Substitutions in a minibinder against an anti-sigma factor antagonist

The starting design was a helical minibinder of 88 residues that laid its first and third helices against a mostly helical face of its target, an anti-sigma factor antagonist from Micromonosporaceae. Every structure and binding outcome described here was computed, not measured.

Target sequence: MTDGRWEMSPDLESTAAELSLTVVRDGAEVRVAADGEVDMSTADSLRDCLDELLDQKPEKVVVDLAGVTFLDSSGIATLVRAYNRAINQGAGLNVVNCQANVRRVLELTGLLAVMTEGT

Starting design: SRRRRSAERRRRLVAILAGLFDEVAETLRELAERYKDDPEIREEFEEVADELEDQKEELVESGGEDIDKALDHLEKAHKFVEKFLRRQ

Computed backbone of the complex, before any changes:
Amino acid sequence: MTDGRWEMSPDLESTAAELSLTVVRDGAEVRVAADGEVDMSTADSLRDCLDELLDQKPEKVVVDLAGVTFLDSSGIATLVRAYNRAINQGAGLNVVNCQANVRRVLELTGLLAVMTEGT
Amino acid sequence: SRRRRSAERRRRLVAILAGLFDEVAETLRELAERYKDDPEIREEFEEVADELEDQKEELVESGGEDIDKALDHLEKAHKFVEKFLRRQ
Repeated sequence: MTDGRWEMSPDLESTAAELSLTVVRDGAEVRVAADGEVDMSTADSLRDCLDELLDQKPEKVVVDLAGVTFLDSSGIATLVRAYNRAINQGAGLNVVNCQANVRRVLELTGLLAVMTEGT
Repeated sequence: SRRRRSAERRRRLVAILAGLFDEVAETLRELAERYKDDPEIREEFEEVADELEDQKEELVESGGEDIDKALDHLEKAHKFVEKFLRRQ
């Protein structure tokens, strides 16, 4: 992040992040599968998706991170916001299927334990 | 019980967010140093970093009374950095 230039990386256009989201609803549980990178340029898409799902008052949101190859502080903040909102409205929110690098980031920040309790 | 677990979760979220504030503020100050020869740009980065530090202190001192407010400030900082990087 900080090594690349002043830009954050040497070539932003060649490294532009993309994120696609697939939602599956199963009764009171909603799952969102994320594929790509979650960073400052894509975090709003994830936030908007999770806000829309939480507006529907599910009992549980499952964020499937199997396809997520990169997660930075903006992605972590997005997950914290969704988790805090879910808990405040009486719902659960968990992450599943983290790749090794993303799992490590979540472990180091302390968020993995919070978002996998009860699993 | 439920009240104790809720307080424990809030304390854990505050700790996570405090670490994020530190990380983002540090990044902003590194950018300010990178652009030290442009005082206007350097000052913008330093002002956002200072604001994040102030908001972190409020978050920690209040014990997470308004986590959404803290998250809004982090989001503003992230968007400021992203917008700047696109111009470059």

From helix 1, binder L13, I16, L17 and L20 formed a nonpolar stripe across target S73, I76, A77, V80, Y83, N84, G110 and L111. Binder R9 leaned on target Y83, and binder R12 met target V114 and E117. From helix 3, binder I67 touched target N84, binder L71 covered target A77, V80 and R81, and binder H78 met target S73 and S74. Binder D72, E75 and K79 made salt bridges within a patch formed by target R81, R47 and D44, while binder V81 and E82 reached target M40.

Introducing I67V into the binder sharply decreased its predicted affinity for the target. Valine still touched target N84, as isoleucine had, so the contacts did not explain why one methyl group mattered so much. The starting design remained the running best.

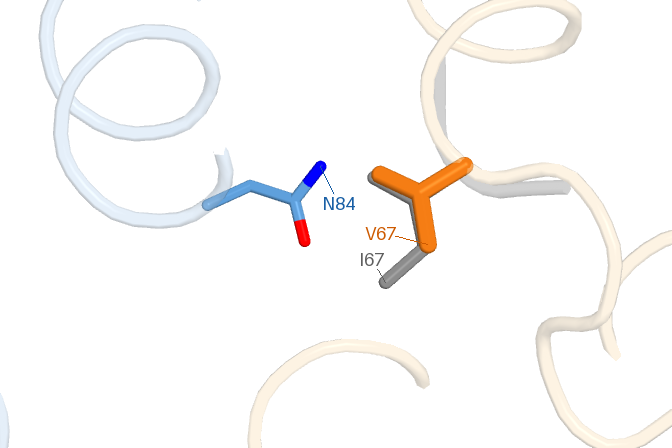
Binder I67V beside target N84, with the old side chain in gray, the new one in orange and the target in blue. The close-ups each come from a single predicted structure, whose polar contacts are dashed; the text follows the consensus of the predictions, so the two can differ.

Under H78T and V81W together, the modelled affinity moved steeply downward. Binder H78 had hydrogen-bonded to target S73 and rested against S74, and binder V81 had touched target M40, but the mutant could not be placed reliably on the target. Threonine may have been too short or tryptophan too bulky; the pair did not separate these possibilities.

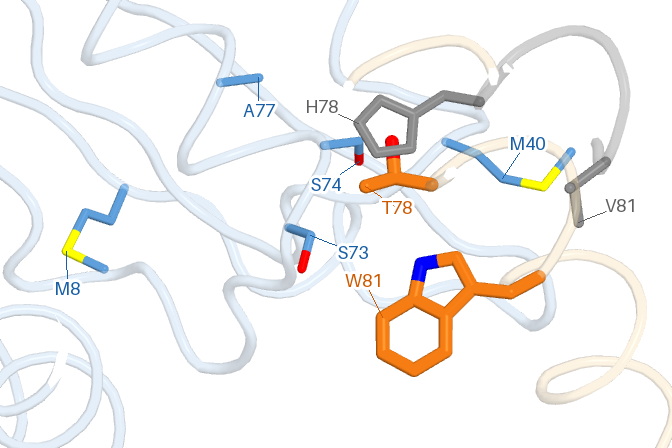
Binder H78T and V81W with target M8, M40, S73, S74 and A77.

All told, the D68Q mutant was predicted to bind the target more weakly. On helix 3, aspartate and glutamine alike only grazed target R81 and N84. Elsewhere, binder L71 lost its backbone hydrogen bond to target R81, and binder E82 left target S41. Removing a negative charge near an arginine may have cost an attraction that needs no close contact.

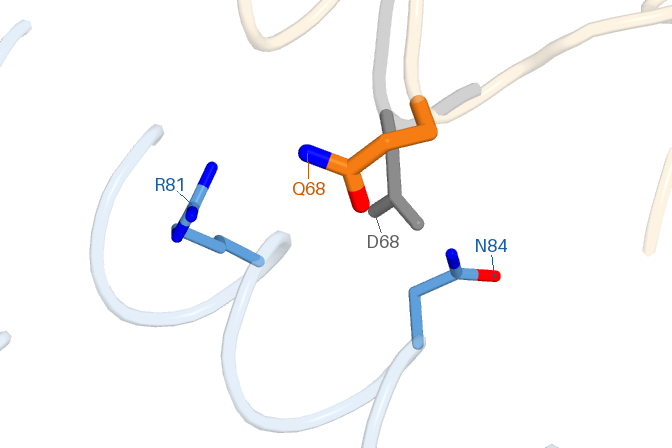
Binder D68Q with target R81 and N84.

Introducing L13F into helix 1 greatly decreased the computed affinity. Leucine had nestled against target Y83 and N84, whereas the mutant had no dependable bound arrangement. A rigid aromatic ring probably needed more room than this site offered.

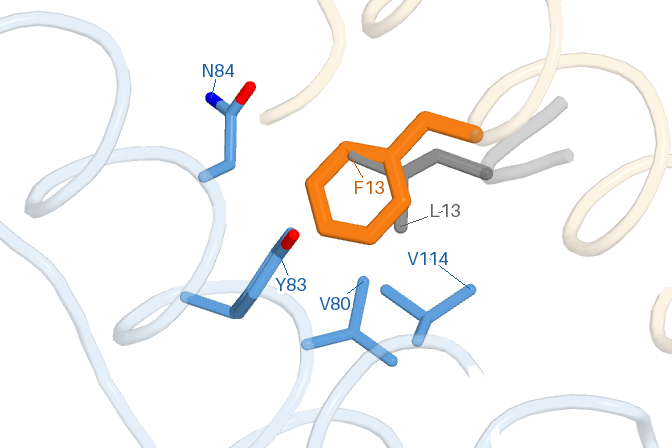
Binder L13F with target V80, Y83, N84 and V114.

Under F84L, the expected affinity moved downward. Neither side chain at this position, late in helix 3, kept a lasting contact with the target, so the interface offered no explanation.

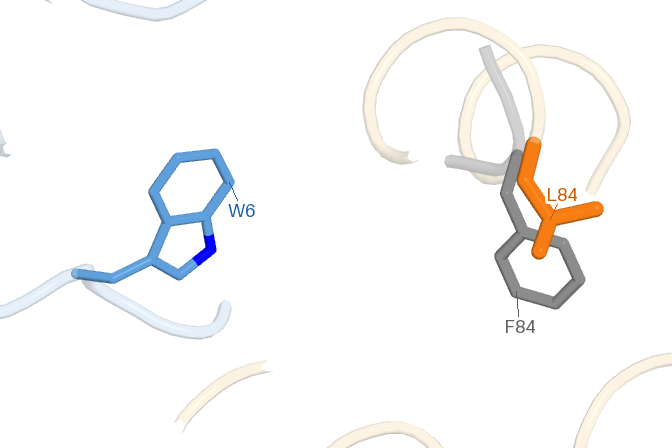
Binder F84L with target W6.

All told, the mutant carrying R12N and D72E bound more weakly in the prediction. Asparagine gave up the salt bridge from binder R12 to target E117 and scarcely reached target V114. Binder E72 kept the charge of aspartate but not its bridge to target R81. The hydrogen bond from binder L71 to target R81 also went, as did the contact of binder E82 with target S41. Either broken salt bridge could have contributed, and the starting design was still the running best.

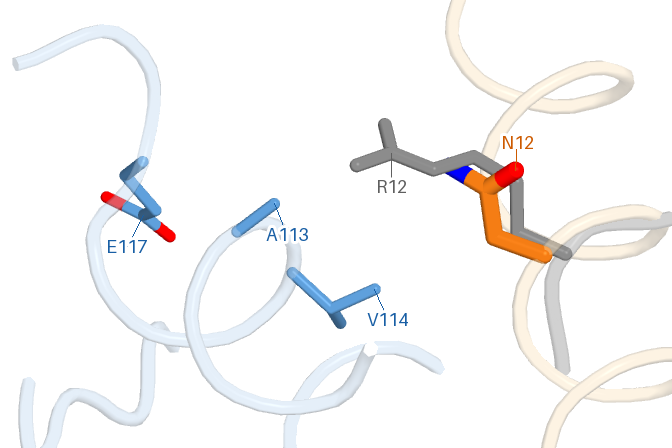
Binder R12N with target A113, V114 and E117.

Introducing S6L and H78F into the binder greatly increased its predicted affinity. On helix 1, serine had made no stable contact, while leucine reached target I87. On helix 3, phenylalanine surrendered the histidine's hydrogen bond to target S73 but spread across target M8, M40, S73, S74 and A77. The binder also shifted, bringing its L20 and E23 against target W6 and letting its E23 hydrogen-bond to the backbone of target E7.

Both substitutions plausibly buried more nonpolar surface, and flexible methionines accommodate aromatic rings well. Because the two arrived together, neither could take the credit alone. Both were carried forward in the new running best.

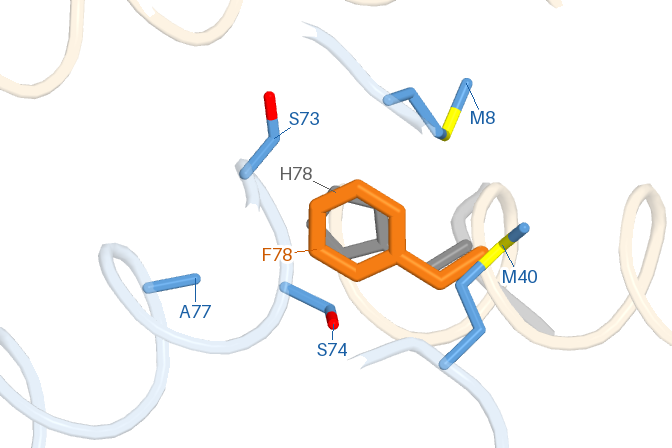
Binder H78F with target M8, M40, S73, S74 and A77.

Under L71V and L85K, the modelled affinity fell below that of the new running best. Binder V71 still touched target A77 and R81 but fell short of V80, and binder K85 dropped the contact that leucine had made with target P10. The binder shifted: its R9, R10 and I16 gained contacts with target A91, N88 and V114, respectively, while its L20 left target W6, S73 and I76. A looser fit around binder position 71 was a plausible cause, though it was not isolated.

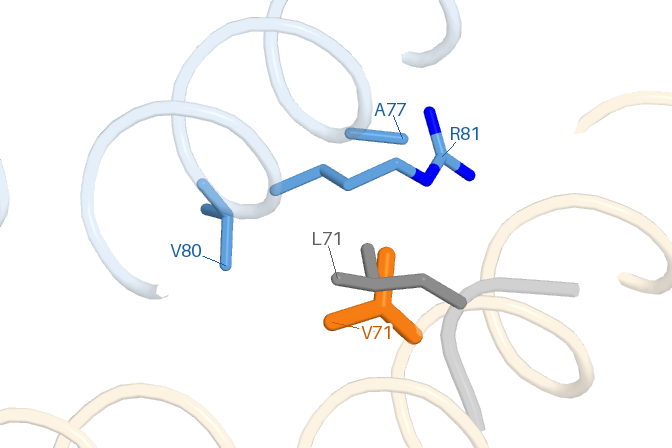
Binder L71V with target A77, V80 and R81.

All told, D68Q on this running best gave a mutant predicted to bind far more weakly. Binder residue 68 again only skimmed target R81 and N84 in either form. Binder L20 lost target W6, and binder K79 came close to the like charge of target R47, a repulsion that may have added to the cost.

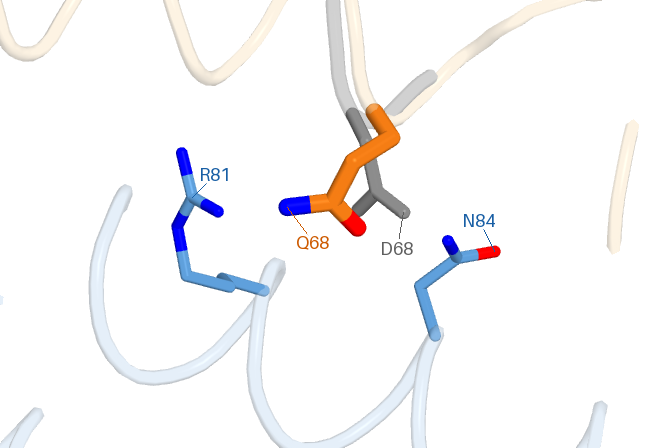
Binder D68Q beside target R81 and N84.

Introducing I67V into the same running best sharply decreased its computed affinity. The contact with target N84 survived and binder L13 gained target V80, but binder L20 and E23 left target W6, and the hydrogen bond to target E7 disappeared. Since valine had also fared badly before those lost contacts existed, isoleucine may have mattered for how the binder's helices were seated.

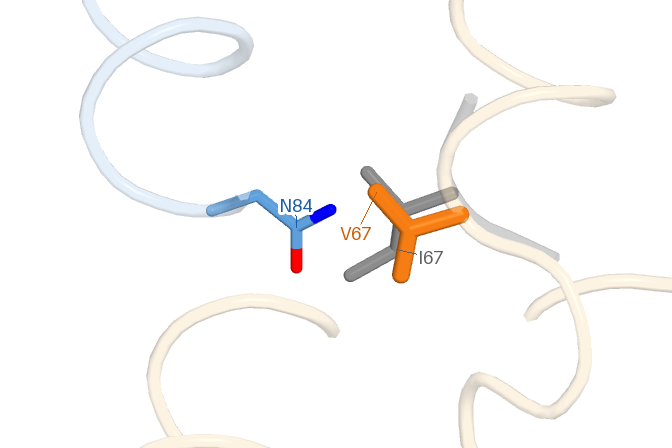
Binder I67V with target N84.

Under R9I, the predicted affinity moved upward. In the running best, this helix 1 arginine had hydrogen-bonded to target Y83 and leaned on I87. Isoleucine lay against both, suggesting that the tyrosine ring and its aliphatic neighbour were better served by nonpolar cover than by a polar bond. Binder V24, T27 and F78 now met target W6 in place of binder L20 and E23, and the bond to target E7 was lost. R9I joined S6L and H78F in the running best.

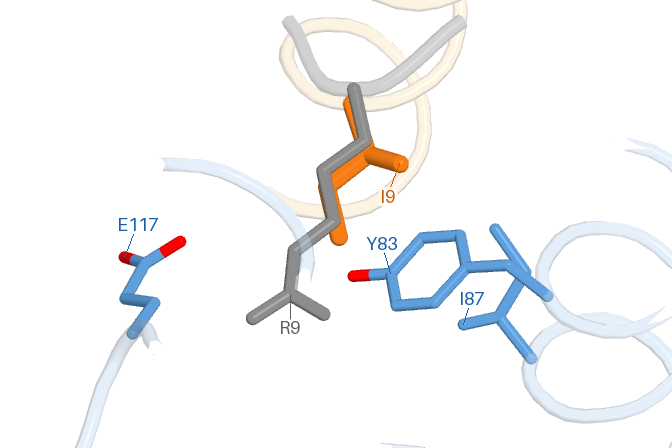
Binder R9I with target Y83, I87 and E117.

All told, the mutant with I9K and D68Q was expected to bind far more weakly. Lysine kept target I87 but lost Y83, binder residue 68 stayed at the fringe of target R81 and N84, and binder D72 lost its salt bridge to target R81. Returning a charge to binder position 9 may have hurt, but D68Q had been costly by itself, so the blame could not rest on lysine alone.

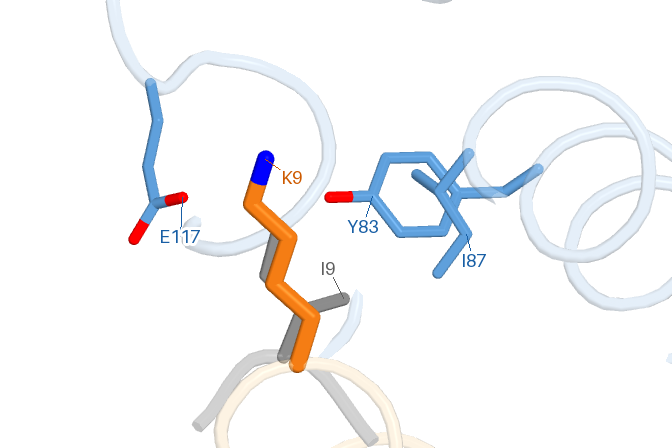
Binder I9K with target Y83, I87 and E117.

Introducing D68Q alone decreased the modelled affinity of the running best. Its own slight contacts with target R81 and N84 were unchanged, yet the bridge from binder D72 to target R81 broke again. Binder V81 also left target W6, while binder E82 gained target S41. The drop was milder than with I9K included, which suggested that lysine had carried a cost of its own.

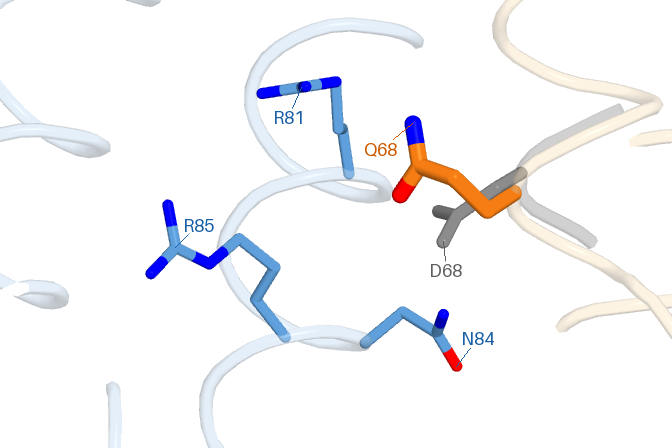
Binder D68Q with target R81, N84 and R85.

Under E26D and R34E, both on helix 1, the computed affinity hardly moved. The shorter aspartate lost the salt bridge from binder E26 to target R5, and binder residue 34 had no persistent target contact with either charge. That bridge to a target loop appeared to be worth little. The pair was not carried forward.

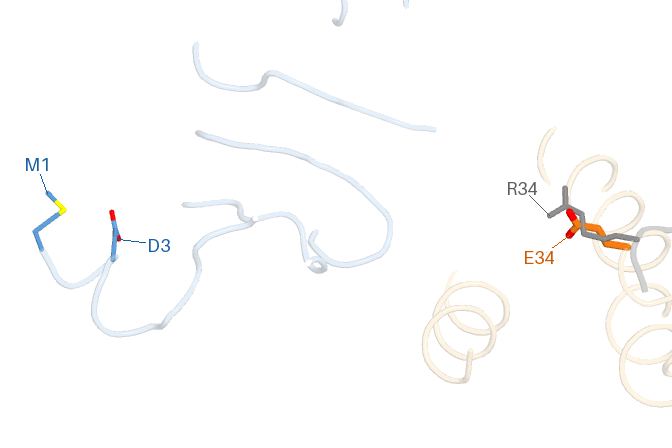
Binder R34E with target M1 and D3.

All told, the L85K mutant was predicted to bind about as well as the running best, and it was not kept. In this background, neither leucine nor lysine near the end of helix 3 held on to the target. Binder V24, T27 and F78 all left target W6 without evident cost, so those contacts were probably dispensable.

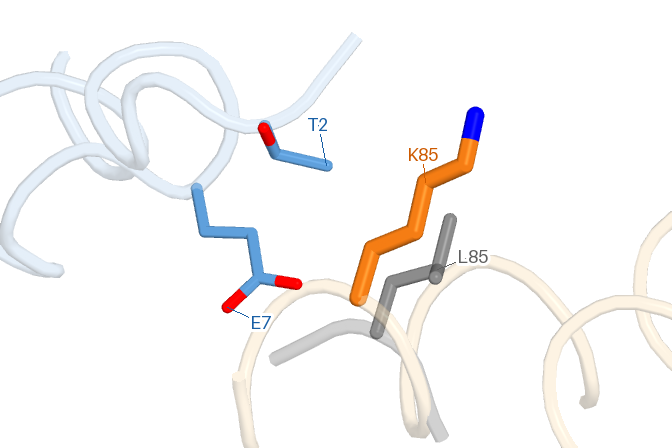
Binder L85K with target T2 and E7.

Introducing L13Y and L71W into the binder greatly decreased its expected affinity. Binder L13 had fitted against target Y83 and N84, and binder L71 against target A77, V80 and R81, with a backbone hydrogen bond to the arginine. With both enlarged, no trustworthy complex emerged. Crowding was a likely reason, in keeping with L13F, although the share of each substitution was unknown.

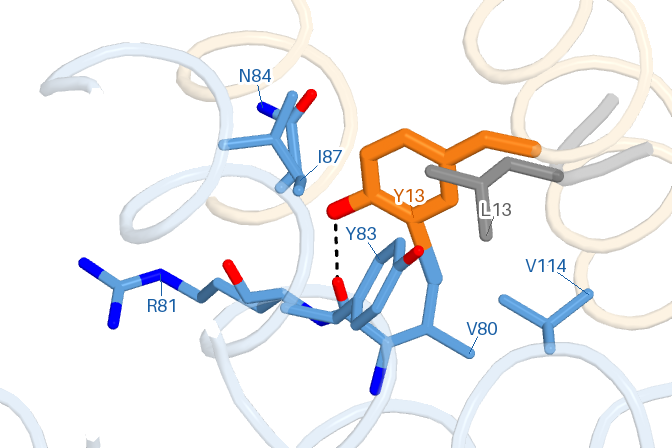
Binder L13Y with target V80, R81, Y83, N84, I87 and V114.

Under R34E alone, the predicted affinity stayed about where it was. Neither arginine nor glutamate engaged the target steadily. Binder E82 gained target S41, and binder V24, T27 and F78 once more slipped off target W6 with no clear penalty. The running best was unchanged.

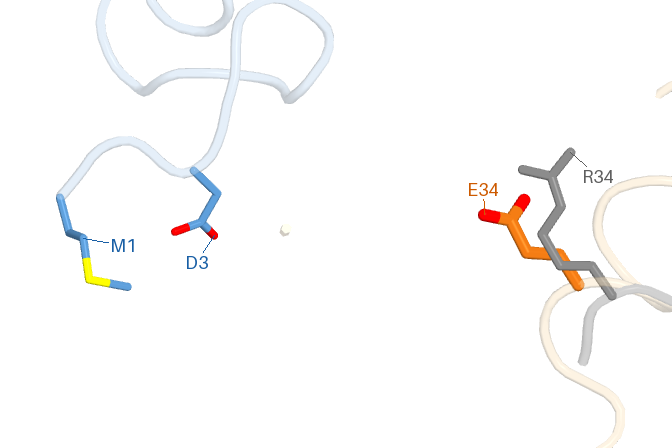
Binder R34E shown with target M1 and D3.

The best design overall carried S6L, R9I and H78F. It was predicted to bind far more strongly than the starting design, and its interface was modelled with confidence.

Final design: SRRRRLAEIRRRLVAILAGLFDEVAETLRELAERYKDDPEIREEFEEVADELEDQKEELVESGGEDIDKALDHLEKAFKFVEKFLRRQ

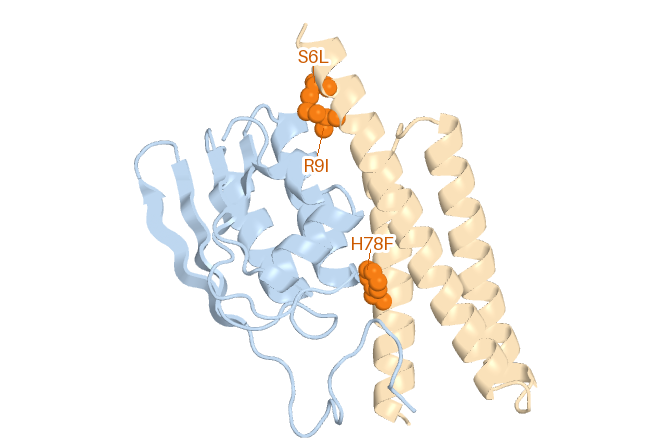
The whole final complex, with the target in pale blue, the binder in pale orange and the side chains of S6L, R9I and H78F as orange spheres.

Against this target, the predictions favored a close nonpolar fit along two binder helices. On helix 1, that meant aliphatic side chains at binder positions 6 and 9, over the patch formed by target Y83 and I87. On helix 3, it meant phenylalanine at position 78, against target M40, S73 and S74, although its benefit was seen only together with S6L. In the middle of the interface, the predictions preferred the original binder L13, I67 and L71, facing target A77, V80, R81, Y83 and N84. Around them, they favored keeping binder D68 and D72 near target R81 and binder R12 near target E117, with R12 and D72 tested only as a pair.

The predictions argued against aromatic rings at binder position 13, valine at 67, glutamine at 68 and lysine at 9, and against replacing binder F84 with leucine despite its lack of a lasting contact. Mutants that shrank or enlarged binder L71, or combined H78T with V81W, also fared poorly, though each involved two substitutions. Binder positions 26, 34 and 85 tolerated the substitutions tried in the final background but gained nothing from them. The modelled gains came from adding nonpolar cover toward the ends of the interface while leaving its middle and the neighbouring charges intact.